Scientist: The target is the bacterial hydrogenase maturation factor HypA: MHELSLAMDLVEQLTEVAARENASAVTGIHVVIGAMSGVERIPFEFAFPEAARNTPMEGAVLNIEEVPVVIRCSDCCLETEIHNLLMVCPWCNSVSVEVIQGKEFIIKSMEIR

The starting design is an antibody Fv: VH: DVQLQESGPSLVKPSQTLSLTCSVTGDSISSGLWSWIRKFPGNRLEYMGYVHYSGKTNYNPSLKSRISITRDTSKNQYYLDLNSVTTEDTATYYCANGDLEYWGQGTLVTVSA VL: DIVLTQSPATLSVTPGNSVSLSCRASQSVNIPAHWYQQKSHESPRLLIKYADTRVSGIPSRFRGRGRGTRFRLSINSVETEDFGMYFCQQISNGIATFGGGTKLEIK

How does it sit?

Colleague: It has no reliable placement on HypA. Every structure and binding effect here is computed rather than measured. H: and L: mark the heavy and light chains, each numbered sequentially, and unprefixed residues are HypA's. Each step is compared with the reference, the best design so far.

Scientist: What do H:L33M in CDR-H1 and L:I31D in CDR-L1 do?

Colleague: Neither original residue has definable contacts. The pair is predicted to diminish binding, and with the placement still uncertain, no contact explains why.

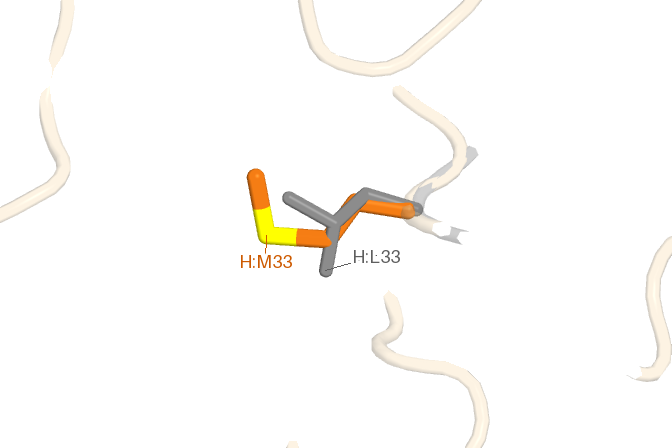
H:L33M, with the old binder overlaid on the new pose and no target residue near enough to draw; close-ups show old side chains gray, new ones orange and target residues blue. Here and below, any dashes link polar atoms that lie close in one sampled model; some don't hold up in repeat predictions, and the text doesn't count them.

Scientist: And L:I91A in CDR-L3?

Colleague: L:Ile91 also lacks known partners. This mutation is predicted to boost binding greatly and becomes the reference. The Fv now settles with L:Ala91 against Leu86, suggesting that isoleucine is too bulky there.

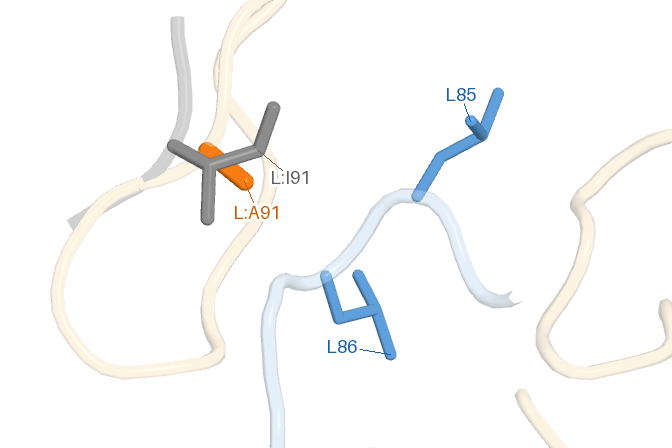
L:I91A beside Leu85 and Leu86.

Scientist: What about L:D52E with L:G94I?

Colleague: L:Asp52 in CDR-L2 rests against Gly38, and L:Gly94 in CDR-L3 grazes Leu86, Val88 and Val95. The variant is a far poorer predicted binder, with no dependable pose. Either larger side chain might crowd the target.

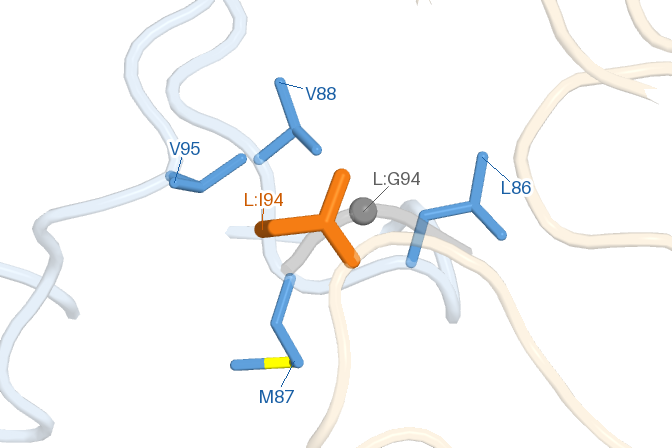
L:G94I overlaid on the reference pose, near Leu86, Met87, Val88 and Val95.

Scientist: How do H:K56G and L:D52S fare?

Colleague: H:Lys56 in CDR-H2 lies against Asn93, and L:Asp52 against Gly38. The pair comes out far ahead in the prediction and is carried forward. L:Ser52 keeps its contact, H:Gly56 only brushes Asn93, and H:His52 gains a hydrogen bond to Asn93's backbone. Trimming the lysine may let the loop settle, or losing a negative charge near Glu40 may help.

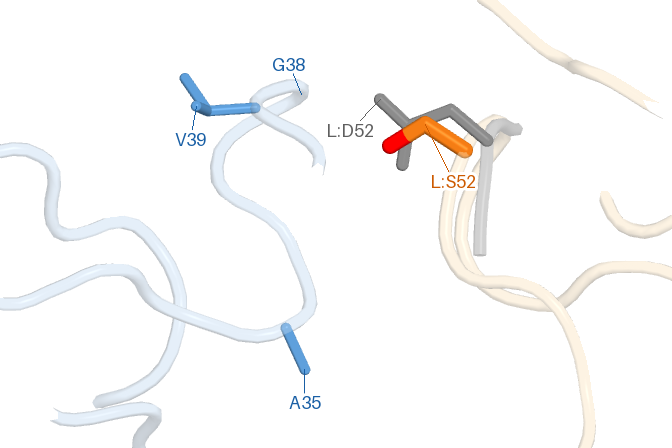
L:D52S beside Ala35, Gly38 and Val39.

Scientist: What happens with H:L100G and L:N30E?

Colleague: H:Leu100 in CDR-H3 packs against Leu85, while L:Asn30 in CDR-L1 just reaches Lys103. Together they are predicted to be advantageous, and both join the reference. H:Gly100 gives up most of that packing, but L:Glu30 forms a salt bridge with Lys103. The charge pairing is a plausible, unisolated cause.

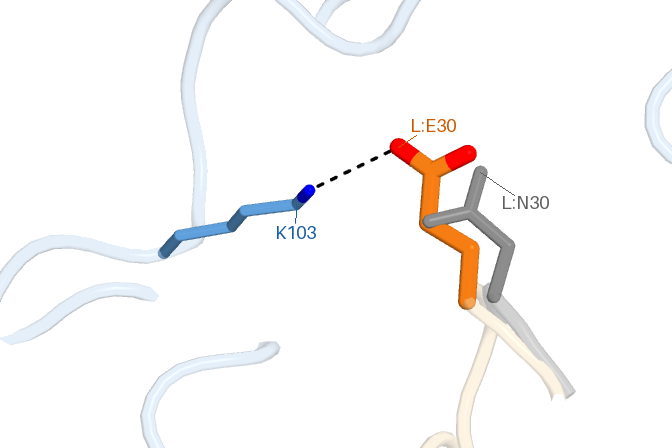
L:N30E beside Lys103.

Scientist: And H:S35Y in CDR-H1?

Colleague: H:Ser35 skims Leu86. The mutation is expected to hurt. Tyrosine packs against Leu86 and hydrogen-bonds to Leu85's backbone, but H:Asp99 loses its bond to Asn84's backbone and L:Ile31 loses Met36. The ring seems to win contacts by shifting the rest of the interface.

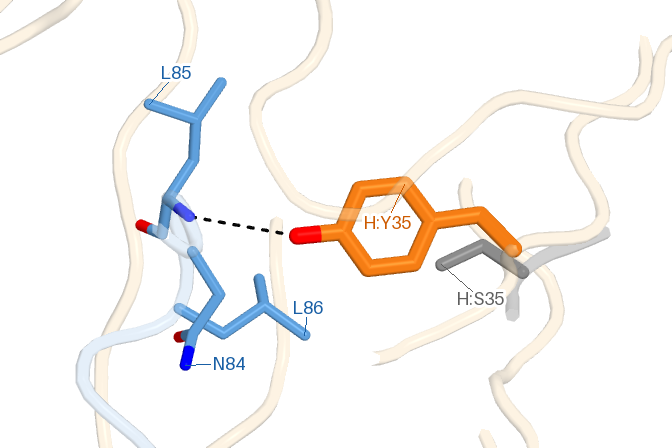
H:S35Y beside Asn84, Leu85 and Leu86.

Scientist: What follows from H:D99P with L:N93G?

Colleague: H:Asp99 in CDR-H3 leans on His83 and bonds to Asn84's backbone, and L:Asn93 in CDR-L3 grazes Val95. The pair is predicted to be very damaging, leaving the placement uncertain. Proline cannot replace aspartate's polar side chain and restricts the loop, though the glycine could contribute.

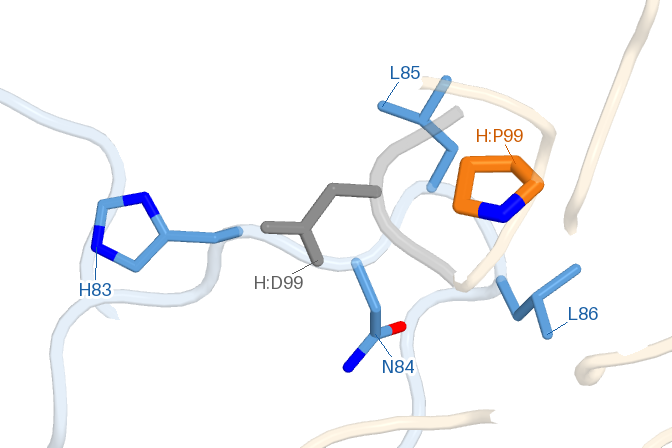
H:D99P overlaid on the reference pose, near His83, Asn84, Leu85 and Leu86.

Scientist: What does L:Y50G in CDR-L2 do?

Colleague: L:Tyr50 covers Met36 and Val69. This single mutation is predicted to diminish binding sharply, and no stable pose emerges. Glycine leaves nothing to bury that hydrophobic patch, so the ring is probably an anchor.

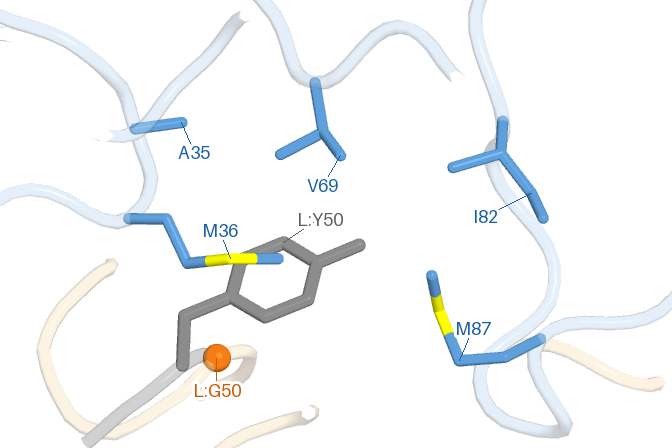
L:Y50G overlaid on the reference pose, near Ala35, Met36, Val69, Ile82 and Met87.

Scientist: How about H:G98F with L:G94R?

Colleague: H:Gly98 in CDR-H3 makes a backbone-to-backbone hydrogen bond with Leu85, and L:Gly94 lightly contacts Leu86, Val88 and Val95. The variant falls far behind in the prediction, without a trustworthy placement. Phenylalanine may hold the backbones apart, and arginine is a poor match for hydrophobic neighbours.

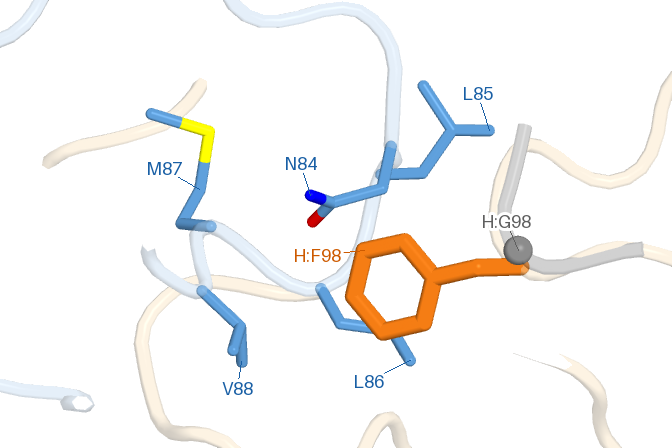
H:G98F overlaid on the reference pose, near the stretch from Asn84 to Val88.

Scientist: And H:Y50I with L:P32Y?

Colleague: H:Tyr50 in CDR-H2 packs against Leu86, Val88 and Asn93, also hydrogen-bonding to Asn93. L:Pro32 in CDR-L1 meets Met36. These mutations are expected to hurt badly, and the pose becomes unreliable. Isoleucine lacks tyrosine's reach and hydroxyl, while replacing proline may reshape CDR-L1.

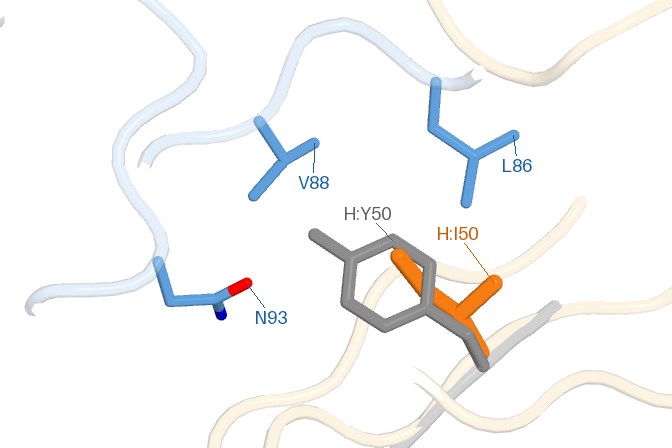
H:Y50I overlaid on the reference pose, near Leu86, Val88 and Asn93.

Scientist: What comes of H:G56V with L:I31Q?

Colleague: H:Gly56 brushes Asn93, and L:Ile31 nestles against Met36 and Met87. The result is a much poorer predicted binder with no settled position. Polar glutamine may suit the methionines badly, or branched valine may strain CDR-H2.

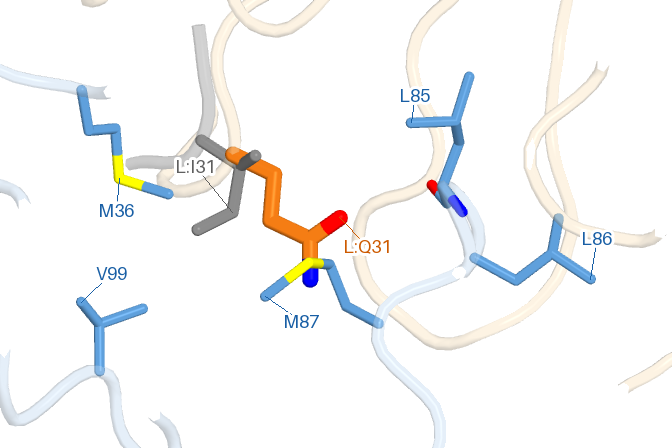
L:I31Q overlaid on the reference pose, near Met36, Leu85, Leu86, Met87 and Val99.

Scientist: What about H:G56Y with H:G98H?

Colleague: The first glycine grazes Asn93, and the second bonds to Leu85's backbone. The pair is predicted to be severely damaging, with no reliable pose. Both sites may lack room for a ring, but their effects cannot be separated.

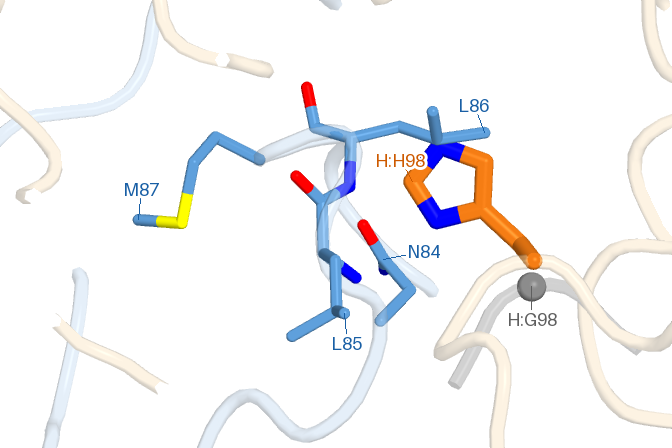
H:G98H overlaid on the reference pose, near Asn84, Leu85, Leu86 and Met87.

Scientist: How do H:H52V and L:R54N fare?

Colleague: H:His52 in CDR-H2 hydrogen-bonds to the backbone of Cys89, Pro90 and Asn93, and packs against Cys92 and Asn93. L:Arg54 in CDR-L2 forms a salt bridge with Glu40. The variant comes out behind in the prediction. Valine keeps only the Asn93 packing, and asparagine finds no lasting partner. New contacts appear, including H:Tyr53 against Trp91, but H:Leu33 loses Val88, H:Asp99 its Asn84 bond and L:Glu30 its salt bridge. The polar losses probably outweigh the gains.

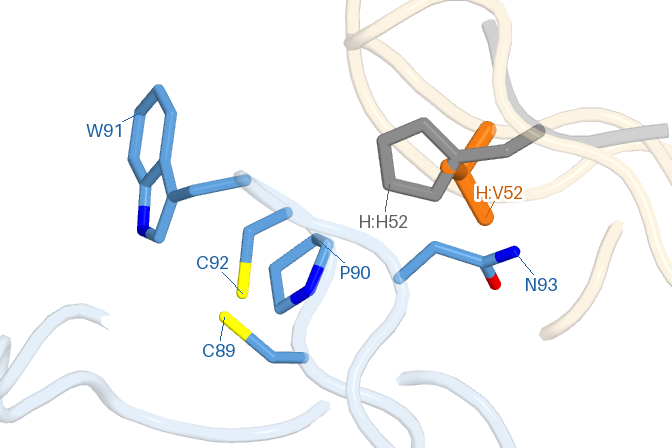
H:H52V beside the loop from Cys89 to Asn93.

Scientist: And H:G98W with L:A96I?

Colleague: H:Gly98 holds Leu85's backbone, while L:Ala96 in CDR-L3 skims Leu86. Together they are predicted to diminish binding greatly, and the placement is unresolved. Every larger residue tried at H:98 accompanies this result, suggesting a tight fit, though each comes with a second mutation.

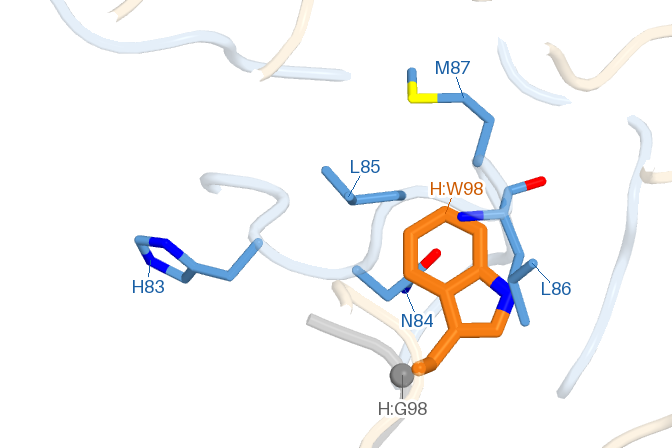
H:G98W overlaid on the reference pose, near the stretch from His83 to Met87.

Scientist: What do L:S52P and L:T53R do?

Colleague: In CDR-L2, L:Ser52 sits against Gly38 and L:Thr53 hydrogen-bonds to Ala35's backbone. The pair is expected to hurt considerably. Proline touches Gly38, Val39 and Glu40, but arginine merely packs against Ala35. Although L:Lys49 gains a bond to His83's backbone, H:His52 loses its bonds to Cys89 and Asn93, so a local change may tilt the whole Fv.

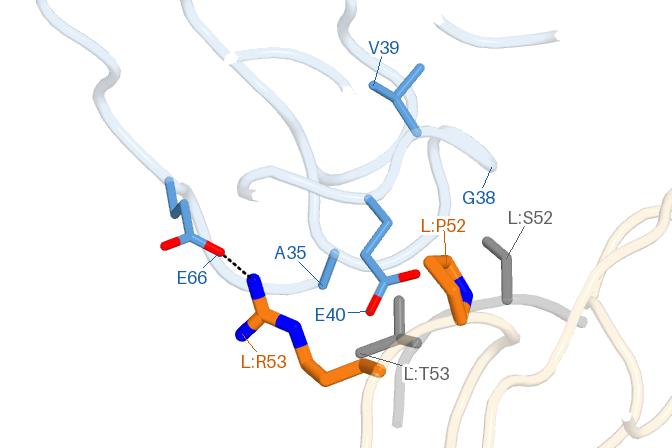
L:S52P and L:T53R beside Ala35, Gly38, Val39, Glu40 and Glu66.

Scientist: How about H:G100M?

Colleague: H:Gly100 just reaches Leu85. Methionine is predicted to be tolerated, with essentially no change, and the reference stays. It packs against Leu85, as leucine does, yet that packing apparently adds little. This hints that L:N30E supplies the earlier gain.

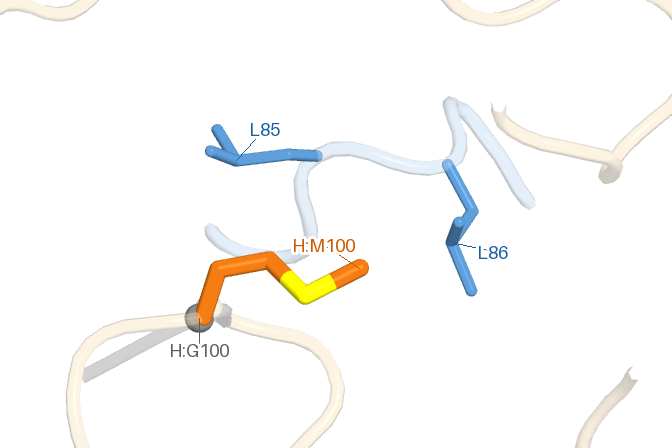
H:G100M beside Leu85 and Leu86.

Scientist: What happens with H:Y50L and L:I31M?

Colleague: H:Tyr50 engages Leu86, Val88 and Asn93, and L:Ile31 contacts Met36 and Met87. The variant lands far behind in the prediction. Methionine keeps both partners and adds Leu85, and L:Glu30 picks up Val99. However, leucine only grazes Leu86 and Asn93, H:His52 loses its Cys89 and Asn93 bonds, and H:Asp99 loses its Asn84 bond. As with isoleucine at H:50, the missing tyrosine is the likelier cause.

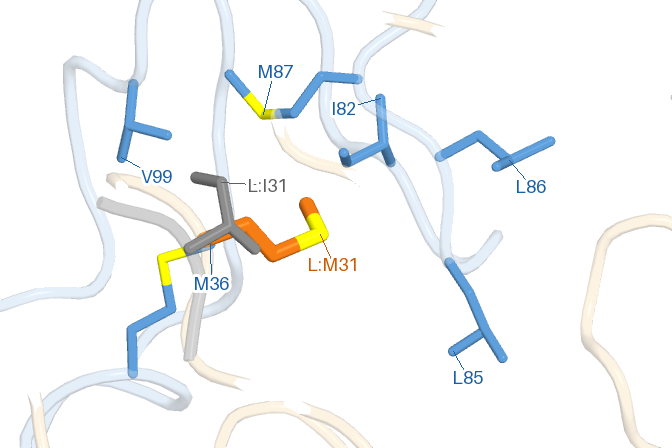
L:I31M beside Met36, Ile82, Leu85, Leu86, Met87 and Val99.

Scientist: And H:D99P with L:E30S?

Colleague: H:Asp99 contacts His83 and Asn84, and L:Glu30 pairs with Lys103. This is a far poorer predicted binder, with no dependable pose. Serine cannot make the salt bridge, but designs without it can still settle, so suspicion falls again on proline.

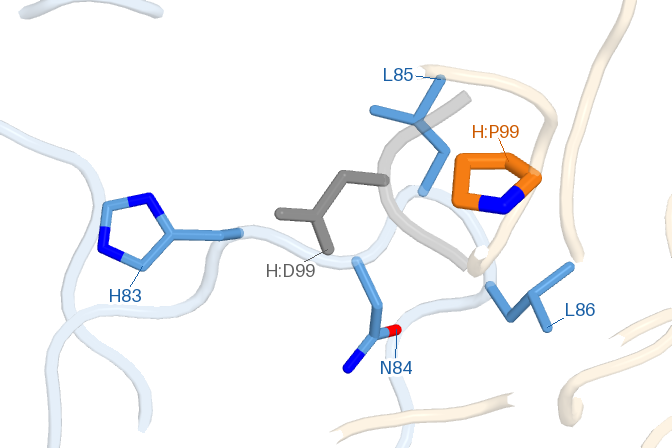
H:D99P overlaid on the reference pose, beside His83, Asn84, Leu85 and Leu86.

Scientist: Which design is best overall?

Colleague: The one carrying H:K56G, H:L100G, L:N30E, L:D52S and L:I91A: VH: DVQLQESGPSLVKPSQTLSLTCSVTGDSISSGLWSWIRKFPGNRLEYMGYVHYSGGTNYNPSLKSRISITRDTSKNQYYLDLNSVTTEDTATYYCANGDGEYWGQGTLVTVSA VL: DIVLTQSPATLSVTPGNSVSLSCRASQSVEIPAHWYQQKSHESPRLLIKYASTRVSGIPSRFRGRGRGTRFRLSINSVETEDFGMYFCQQASNGIATFGGGTKLEIK

It is a far better predicted binder than the start, with a confidently modelled interface.

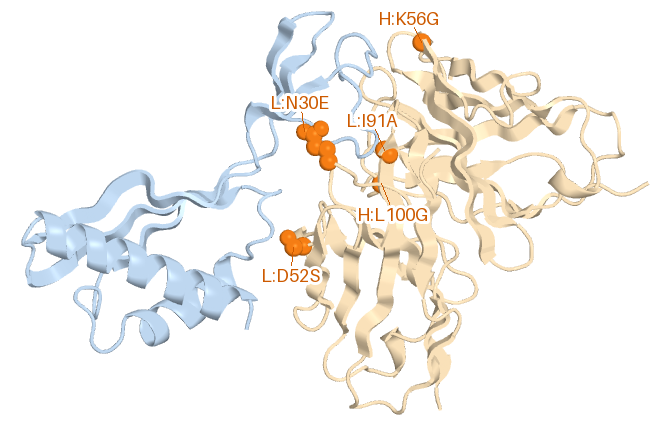
The final complex, with HypA pale blue, the binder pale orange and side chains that differ from the start as orange spheres.

Scientist: What does HypA want from a binder?

Colleague: The predictions favor a close fit around the loop containing Leu85 and Leu86, with alanine at L:91 and glycine at H:98 and L:94 leaving room. They favor hydrophobic cover, with L:Tyr50 over Met36 and Val69, L:Ile31 and L:Pro32 against Met36, and H:Tyr50 over Leu86 and Val88. Hydrogen bonds from H:His52, H:Asp99 and L:Thr53 hold the target's backbone. Around the edge, L:Glu30 pairs with Lys103, L:Arg54 with Glu40, and framework L:Arg63 with Glu3 and Glu40.

Small residues look preferable at H:56 and L:52, while H:100 accepts glycine or methionine. The predictions argue against bulk at the tight sites or H:35, proline at H:99, and shrinking either Tyr50, although only the light-chain tyrosine is tested alone. They also disfavor extra contacts that cost existing backbone hydrogen bonds.